# Design review: a minibinder for an SDR family oxidoreductase

The binder covers a surface of this SDR family oxidoreductase where several loops meet an alanine-rich helical stretch edged with charged side chains. The binder has 92 residues and reaches this surface mainly through its second and third helices and its C-terminal loop.

Target sequence: MVAKADFEGRTVVVTGAGGGLGSAIVKLMAERGARVVGCDQSAEALASPHIASRHVFNLLDRASIEAAIPALLDKDGVPDILINNAGWTRAETIDALTADRIEQELDLNLTGVMTFADPLIKAMAGRGSGSVVFISSVNAIAHFGNPAYAAAKAGINAYAKSIAVELGRSGLRANVVCPGSIRTAAWDHRLAKDPEILGRLKRLYPLGRIVNASEVAEAVAFLASDRASGITGAVVPVDAGLTAGYLPFIDDILGA

Starting binder: GMAALRAQLRALLERAKQNGGYLPVEAEQEMADALTELLRSHKEARETGEGESPDDLSPENDRQVAEVEAQVDAFFEEVEARANHIVLPPLN

The two are predicted to dock like this:
Amino acid sequence: MVAKADFEGRTVVVTGAGGGLGSAIVKLMAERGARVVGCDQSAEALASPHIASRHVFNLLDRASIEAAIPALLDKDGVPDILINNAGWTRAETIDALTADRIEQELDLNLTGVMTFADPLIKAMAGRGSGSVVFISSVNAIAHFGNPAYAAAKAGINAYAKSIAVELGRSGLRANVVCPGSIRTAAWDHRLAKDPEILGRLKRLYPLGRIVNASEVAEAVAFLASDRASGITGAVVPVDAGLTAGYLPFIDDILGA
Amino acid sequence: GMAALRAQLRALLERAKQNGGYLPVEAEQEMADALTELLRSHKEARETGEGESPDDLSPENDRQVAEVEAQVDAFFEEVEARANHIVLPPLN
Repeated sequence: MVAKADFEGRTVVVTGAGGGLGSAIVKLMAERGARVVGCDQSAEALASPHIASRHVFNLLDRASIEAAIPALLDKDGVPDILINNAGWTRAETIDALTADRIEQELDLNLTGVMTFADPLIKAMAGRGSGSVVFISSVNAIAHFGNPAYAAAKAGINAYAKSIAVELGRSGLRANVVCPGSIRTAAWDHRLAKDPEILGRLKRLYPLGRIVNASEVAEAVAFLASDRASGITGAVVPVDAGLTAGYLPFIDDILGA
Repeated sequence: GMAALRAQLRALLERAKQNGGYLPVEAEQEMADALTELLRSHKEARETGEGESPDDLSPENDRQVAEVEAQVDAFFEEVEARANHIVLPPLN
């Protein structure tokens, strides 16, 4: 009830708006009064009735980003809130990593995100107000594979701190949410194929589970809102405790 | 039965192809649930030697189940990739 009108009169840009987390963010922000501007690489991803305005571009295609910015600003104005959620990765370890994969992961998850965000944060600073949230990952905090992705997400954390420090005097806040694994249909599919993975999760996650998309969306909405007015430059895990410590040490060394 | 579940899964996979690889969250869950039931039914039929029809025990059904499973696996690997979080190793 307290948060129901947090975004009344606010324009919120969400990238990756059609994905599992993106959909939850879009829904929550709209339910709390936001006019949601959805961005994604395909129009099909933006079908949600919670999206008021739609822009299609590809973070790997600089020309498409450069064209989308003036179109967005002309149609929707300078956003009050920018939620950088778009991303893509494929599970791999160093043994499988190639130069092409390194470039692809950095271009999509870091360079493309910064290229899209830069003109928008500058417009927000010129207006004297704005709130920016980046969806990073626990991979930026500790290592869980995906080395190029992890590097990109660590870079996102650094970029967010640059905005917080340099543009705070211009009325901007910038914060980061680092999710762990998020329970989706894809995860339910994985559980069906490997039922024992639940027991392995309980050994790693202090809360004994992975988080729901709605739980991550709540953290995003809080950090985006004026209720977080004293919070800038923060990196907030929403990971069921995964990065708080090493639970197997407690169980296997101290509990034995 | 299993033939109906395979048809449901193929329809969802085709819908995703028509939509650039996207399904609404509810349809993603429908696909996960249908595959779970298909694999459960297939395992049970093989273990008991009893299905709802003779086709349930045929080599052609085994091939069709494996084929649909592989296509659903590929779909969910791409869904996980877009989740922008910890991504687990490929299922296969």

All structures and binding effects here are computed estimates, untested by experiment. Target residues are labeled as such; all others belong to the binder. The starting design is the first lead.

## 1. G20Y and D73N

Per the model, G20Y with D73N probably impairs recognition of the target severely. In the current lead, loop residue G20 grazes target E44, while D73 in helix 3 hydrogen-bonds to target H189 and forms a salt bridge with target K193. The mutant cannot be placed reliably. Losing either the charge or the glycine's flexibility could be responsible.

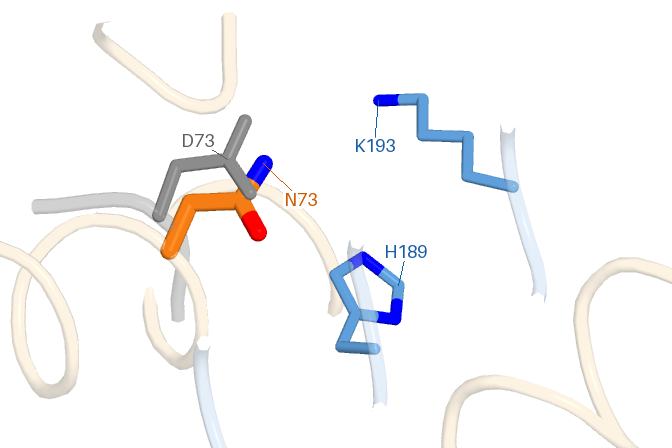
D73N beside target H189 and K193, with the old side chain gray, the new one orange and target residues blue. Throughout, dashed lines are the polar contacts of just the one model drawn; the description keeps to bonds found in a majority of the models.

## 2. A81G and A83D

When A81G and A83D are applied, contact with the target should strengthen. Near the end of helix 3, position 81 gives up packing against target W88 but keeps its backbone hydrogen bond to target T89. A83 has no steady partner, whereas D83 hydrogen-bonds to the backbone of target G20 and rests against target T184. A carboxylate suits exposed backbone amides, which may explain the gain. Both mutations enter the lead.

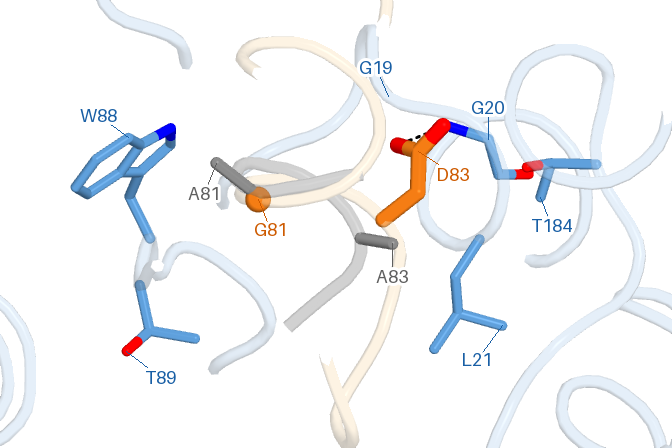
A81G and A83D near target G20, W88, T89 and T184.

## 3. F76L and I86H

The bottom line on F76L with I86H is poorer predicted binding. In helix 3, the smaller L76 retains target A186 and H189 but loses target A185. In the loop, H86 leaves isoleucine's nonpolar partners, target V138 and F144, and lies against target G180 and S181. Reduced hydrophobic packing at either position is a plausible cause.

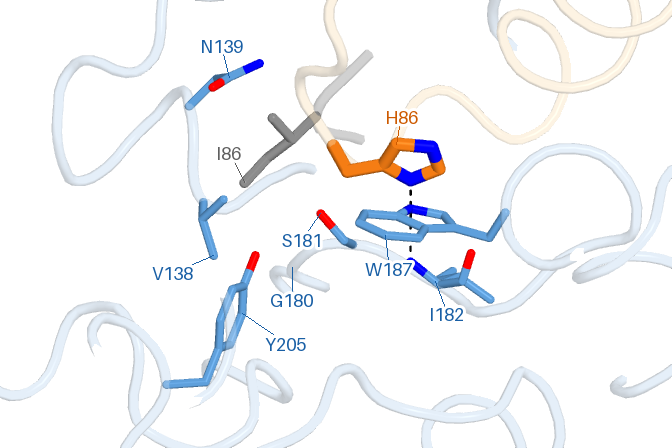
I86H near target V138, G180 and S181.

## 4. E28A, Q29D and D83L

Predicted affinity after E28A, Q29D and D83L stands far below that of the current lead. Beforehand, Q29 in helix 2 lies against target A185, which E28 only brushes. Afterward, no dependable bound arrangement emerges. Leucine cannot reproduce the D83 side-chain bond to target G20, and D29 might repel nearby target D188, but neither explanation is isolated.

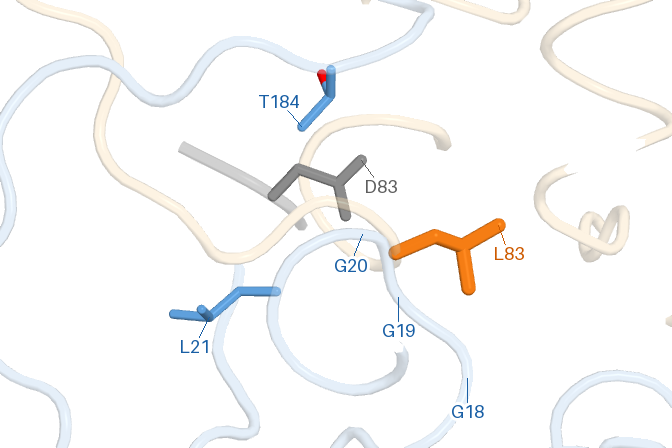
D83L laid onto the earlier design's pose, near target G19, G20 and T184.

## 5. T36W, V87L and L88E

With T36W, V87L and L88E included, the binder is expected to underperform the current lead. W36 in helix 2 meets target A192, as threonine does. In the loop, L87 keeps target A91 but loses target T89 and R90. E88 gives up leucine's packing against target W187 and R190, along with a backbone hydrogen bond to the latter. A carboxylate may be a poor substitute beside that aromatic ring.

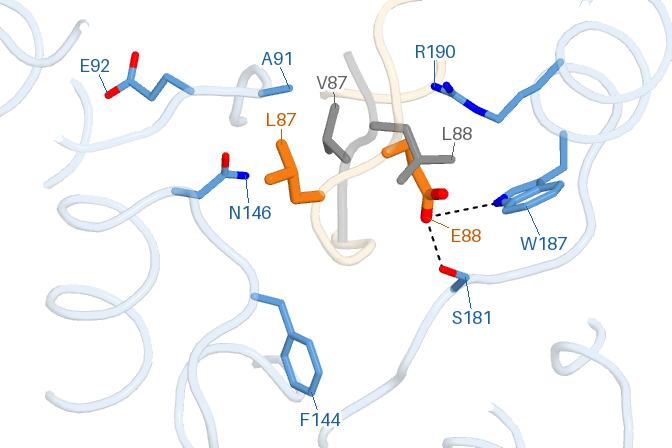
L88E and V87L near target A91, W187 and R190.

## 6. L35F

Per the model, L35F probably enhances recognition of the target. Leucine at this helix 2 position scarcely reaches target H189, while phenylalanine spans target H189, A192 and K193. L39 also gains contact with target A192. The broad ring appears to fill space against the target helix, and F35 is carried forward.

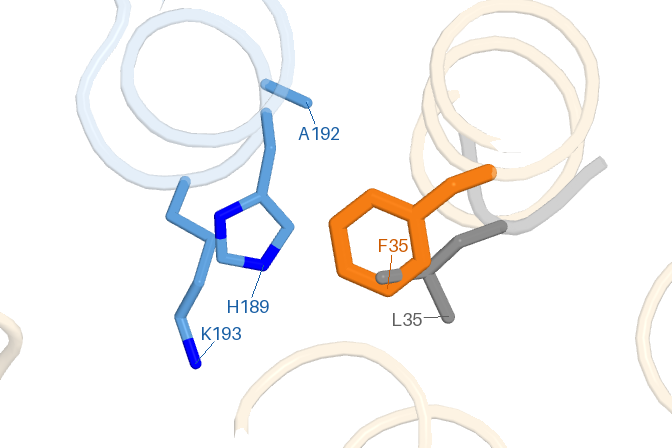
L35F beside target H189, A192 and K193.

## 7. Q29L, F35M and R82A

When Q29L, F35M and R82A are applied, modeled binding weakens. L29 still touches target A185 but cannot hydrogen-bond to target D188. M35 retains only target H189, and A82 in helix 3 largely loses arginine's contact with target W88. Each mutation removes an interaction, so any could contribute.

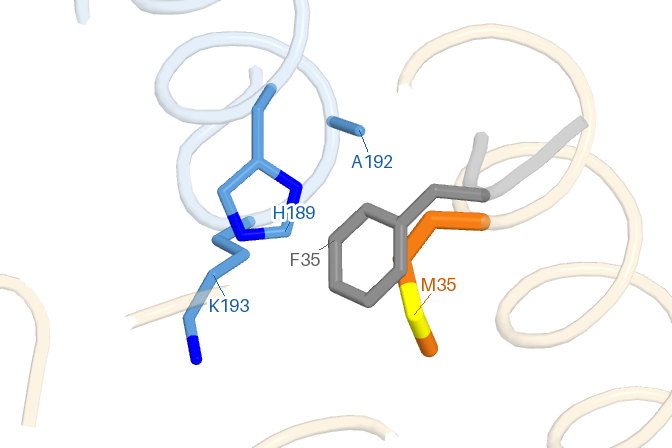
F35M beside target H189, A192 and K193.

## 8. N19Y, N84R and V87L

For N19Y, N84R and V87L together, the bottom line is essentially unchanged predicted binding. Position 19 in helix 1 stays against target E44, while position 87 trades target F144 and N146 for target A91. Loop residue N84 contacts target G87 and Y149; arginine adds hydrogen bonds to target N85 and packing against target W88 and T89. It also puts positive charge near target K153, which may offset those additions. The lead is unchanged.

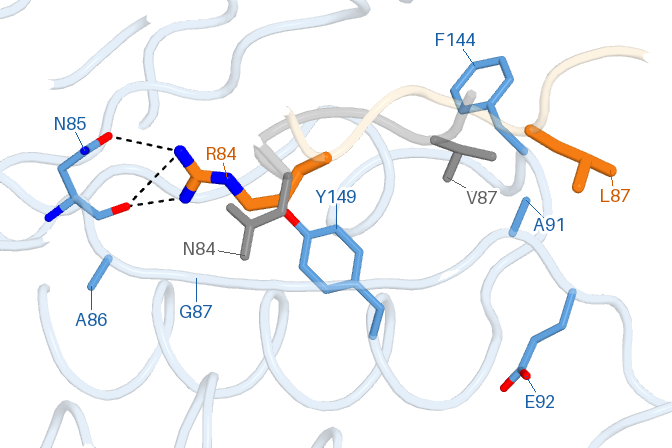
N84R and V87L near target N85, G87, A91, F144 and Y149.

## 9. V87L

Computed affinity after V87L alone stands about level with that of the current lead. Leucine keeps target N146 and exchanges target F144 for target T89, R90 and A91, apparently an even trade. It is not adopted, but its neutrality suggests that mutant 5 suffers from its other mutations.

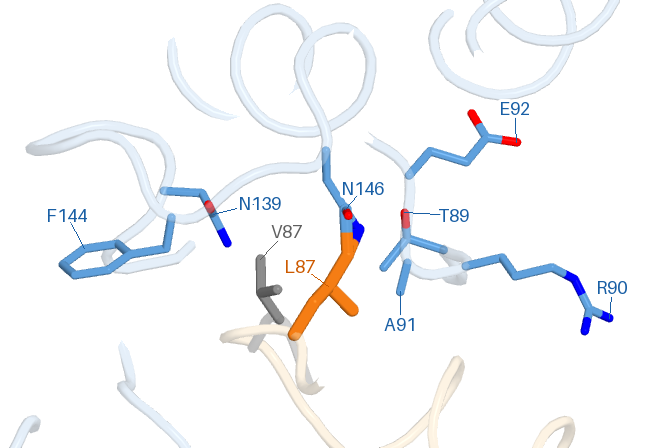
V87L among target T89, R90, A91, F144 and N146.

## 10. N19K, A32I and E78V

As long as N19K, A32I and E78V are included, the binder is predicted to trail the current lead. K19 remains against target E44. In helix 3, position 78 goes from grazing target W88 to bonding with it through the backbone. In helix 2, I32 extends beyond target A185 to target D188 and H189, while Q29 loses its packing and hydrogen bond there. The bulkier side chain may be displacing its neighbor.

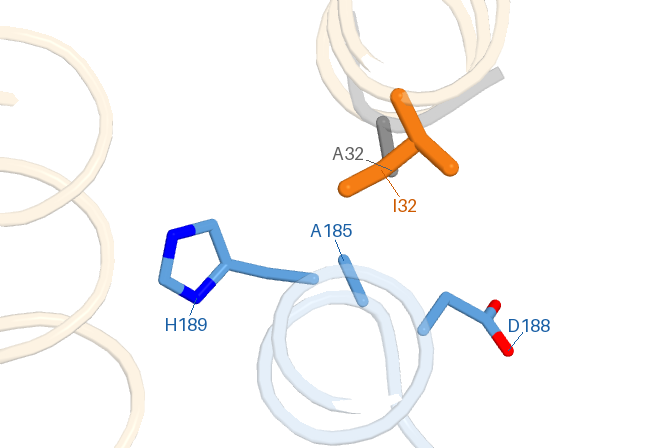
A32I beside target A185, D188 and H189.

## 11. E78R

Per the model, E78R probably leaves recognition of the target intact. A marginal contact with target W88 becomes a backbone hydrogen bond. Elsewhere, R82 loses target W88 and Y22 loses target E44 and A45, so gains and losses may cancel. The current lead keeps E78.

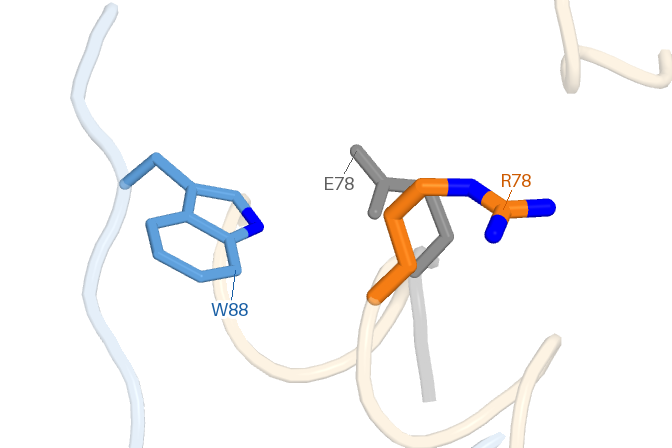
E78R beside target W88.

## 12. E80M, G81A and N84Q

When E80M, G81A and N84Q are applied, binding is expected to strengthen. M80 in helix 3 stays against target A186 but loses the salt bridge to target R190, which E77 takes up. Restored A81 presses against target W88 and R90. Q84 hydrogen-bonds to target Y149 and K153 and the backbone of target N85. Glutamine plausibly offers more reach than asparagine without arginine's charge, though its contribution is not isolated. All three mutations join the lead.

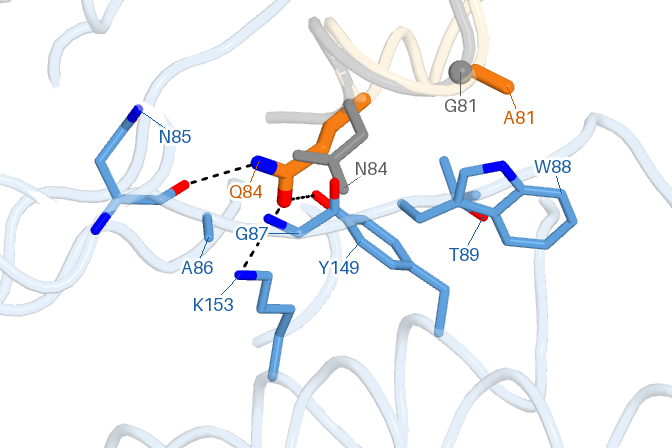
N84Q and G81A near target N85, W88, T89, Y149 and K153.

## 13. A32V, E78R and A81E

The bottom line on A32V, E78R and A81E is weaker predicted binding. E81 adds a hydrogen bond to target W88 and a salt bridge to target R90, but position 78 swaps its own bridge to that arginine for a like-charge approach. V32 spreads onto target D188 and H189, and Q29 again loses its contacts. The parallel with A32I suggests crowding.

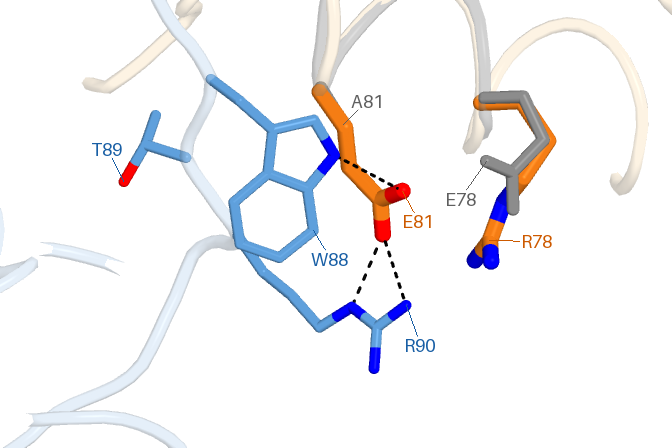
A81E and E78R near target W88, T89 and R90.

## 14. F35L

Modeled affinity after F35L stands below that of the current lead. Leucine loses target A192 and K193 and only skims target H189. A32 and L39 also lose their contacts with that helix. This single reversal supports the inference that the ring helps seat helix 2.

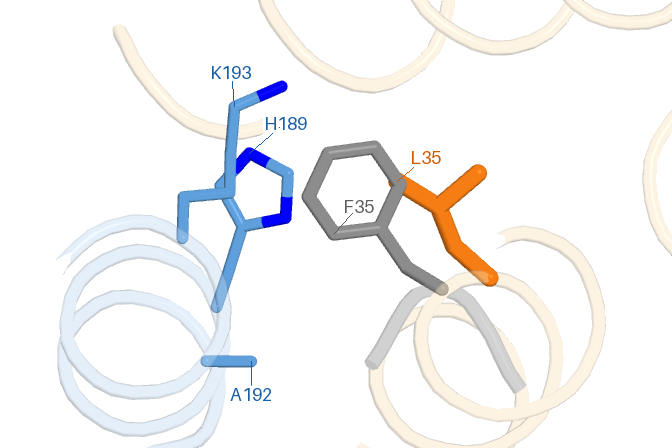
F35L beside target H189, A192 and K193.

## The resulting design

Mutant 12 is the best overall and is predicted to bind far better than the start, with a confidently modeled interface. It carries L35F, E80M, A83D and N84Q.

Final binder: GMAALRAQLRALLERAKQNGGYLPVEAEQEMADAFTELLRSHKEARETGEGESPDDLSPENDRQVAEVEAQVDAFFEEVMARDQHIVLPPLN

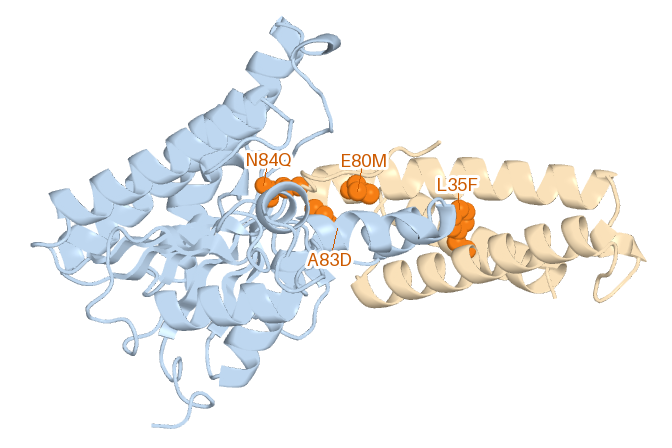
The final complex, with the target pale blue, the binder pale orange and side chains that differ from the start shown as orange spheres.

## What this target wants

Along the target helix from A185 to K193, the predictions favor phenylalanine at binder position 35, the only benefit isolated by single mutations. Combined mutants suggest keeping a small A32, a hydrogen-bonding Q29, an aromatic F76 and an acidic D73 opposite target K193.

Among the target's loops, the favored design offers aspartate at 83 to the backbone of target G20 and neutral, polar glutamine at 84 to target Y149 and K153. It keeps hydrophobic residues at 86 and 88, while valine and leucine fare alike at 87.

The predictions argue against shrinking F35 to leucine. With less certainty, because those mutations come in groups, they also disfavor branched bulk at 32, polar replacements at 86 or 88, and removing the carboxylate at 73 or 83.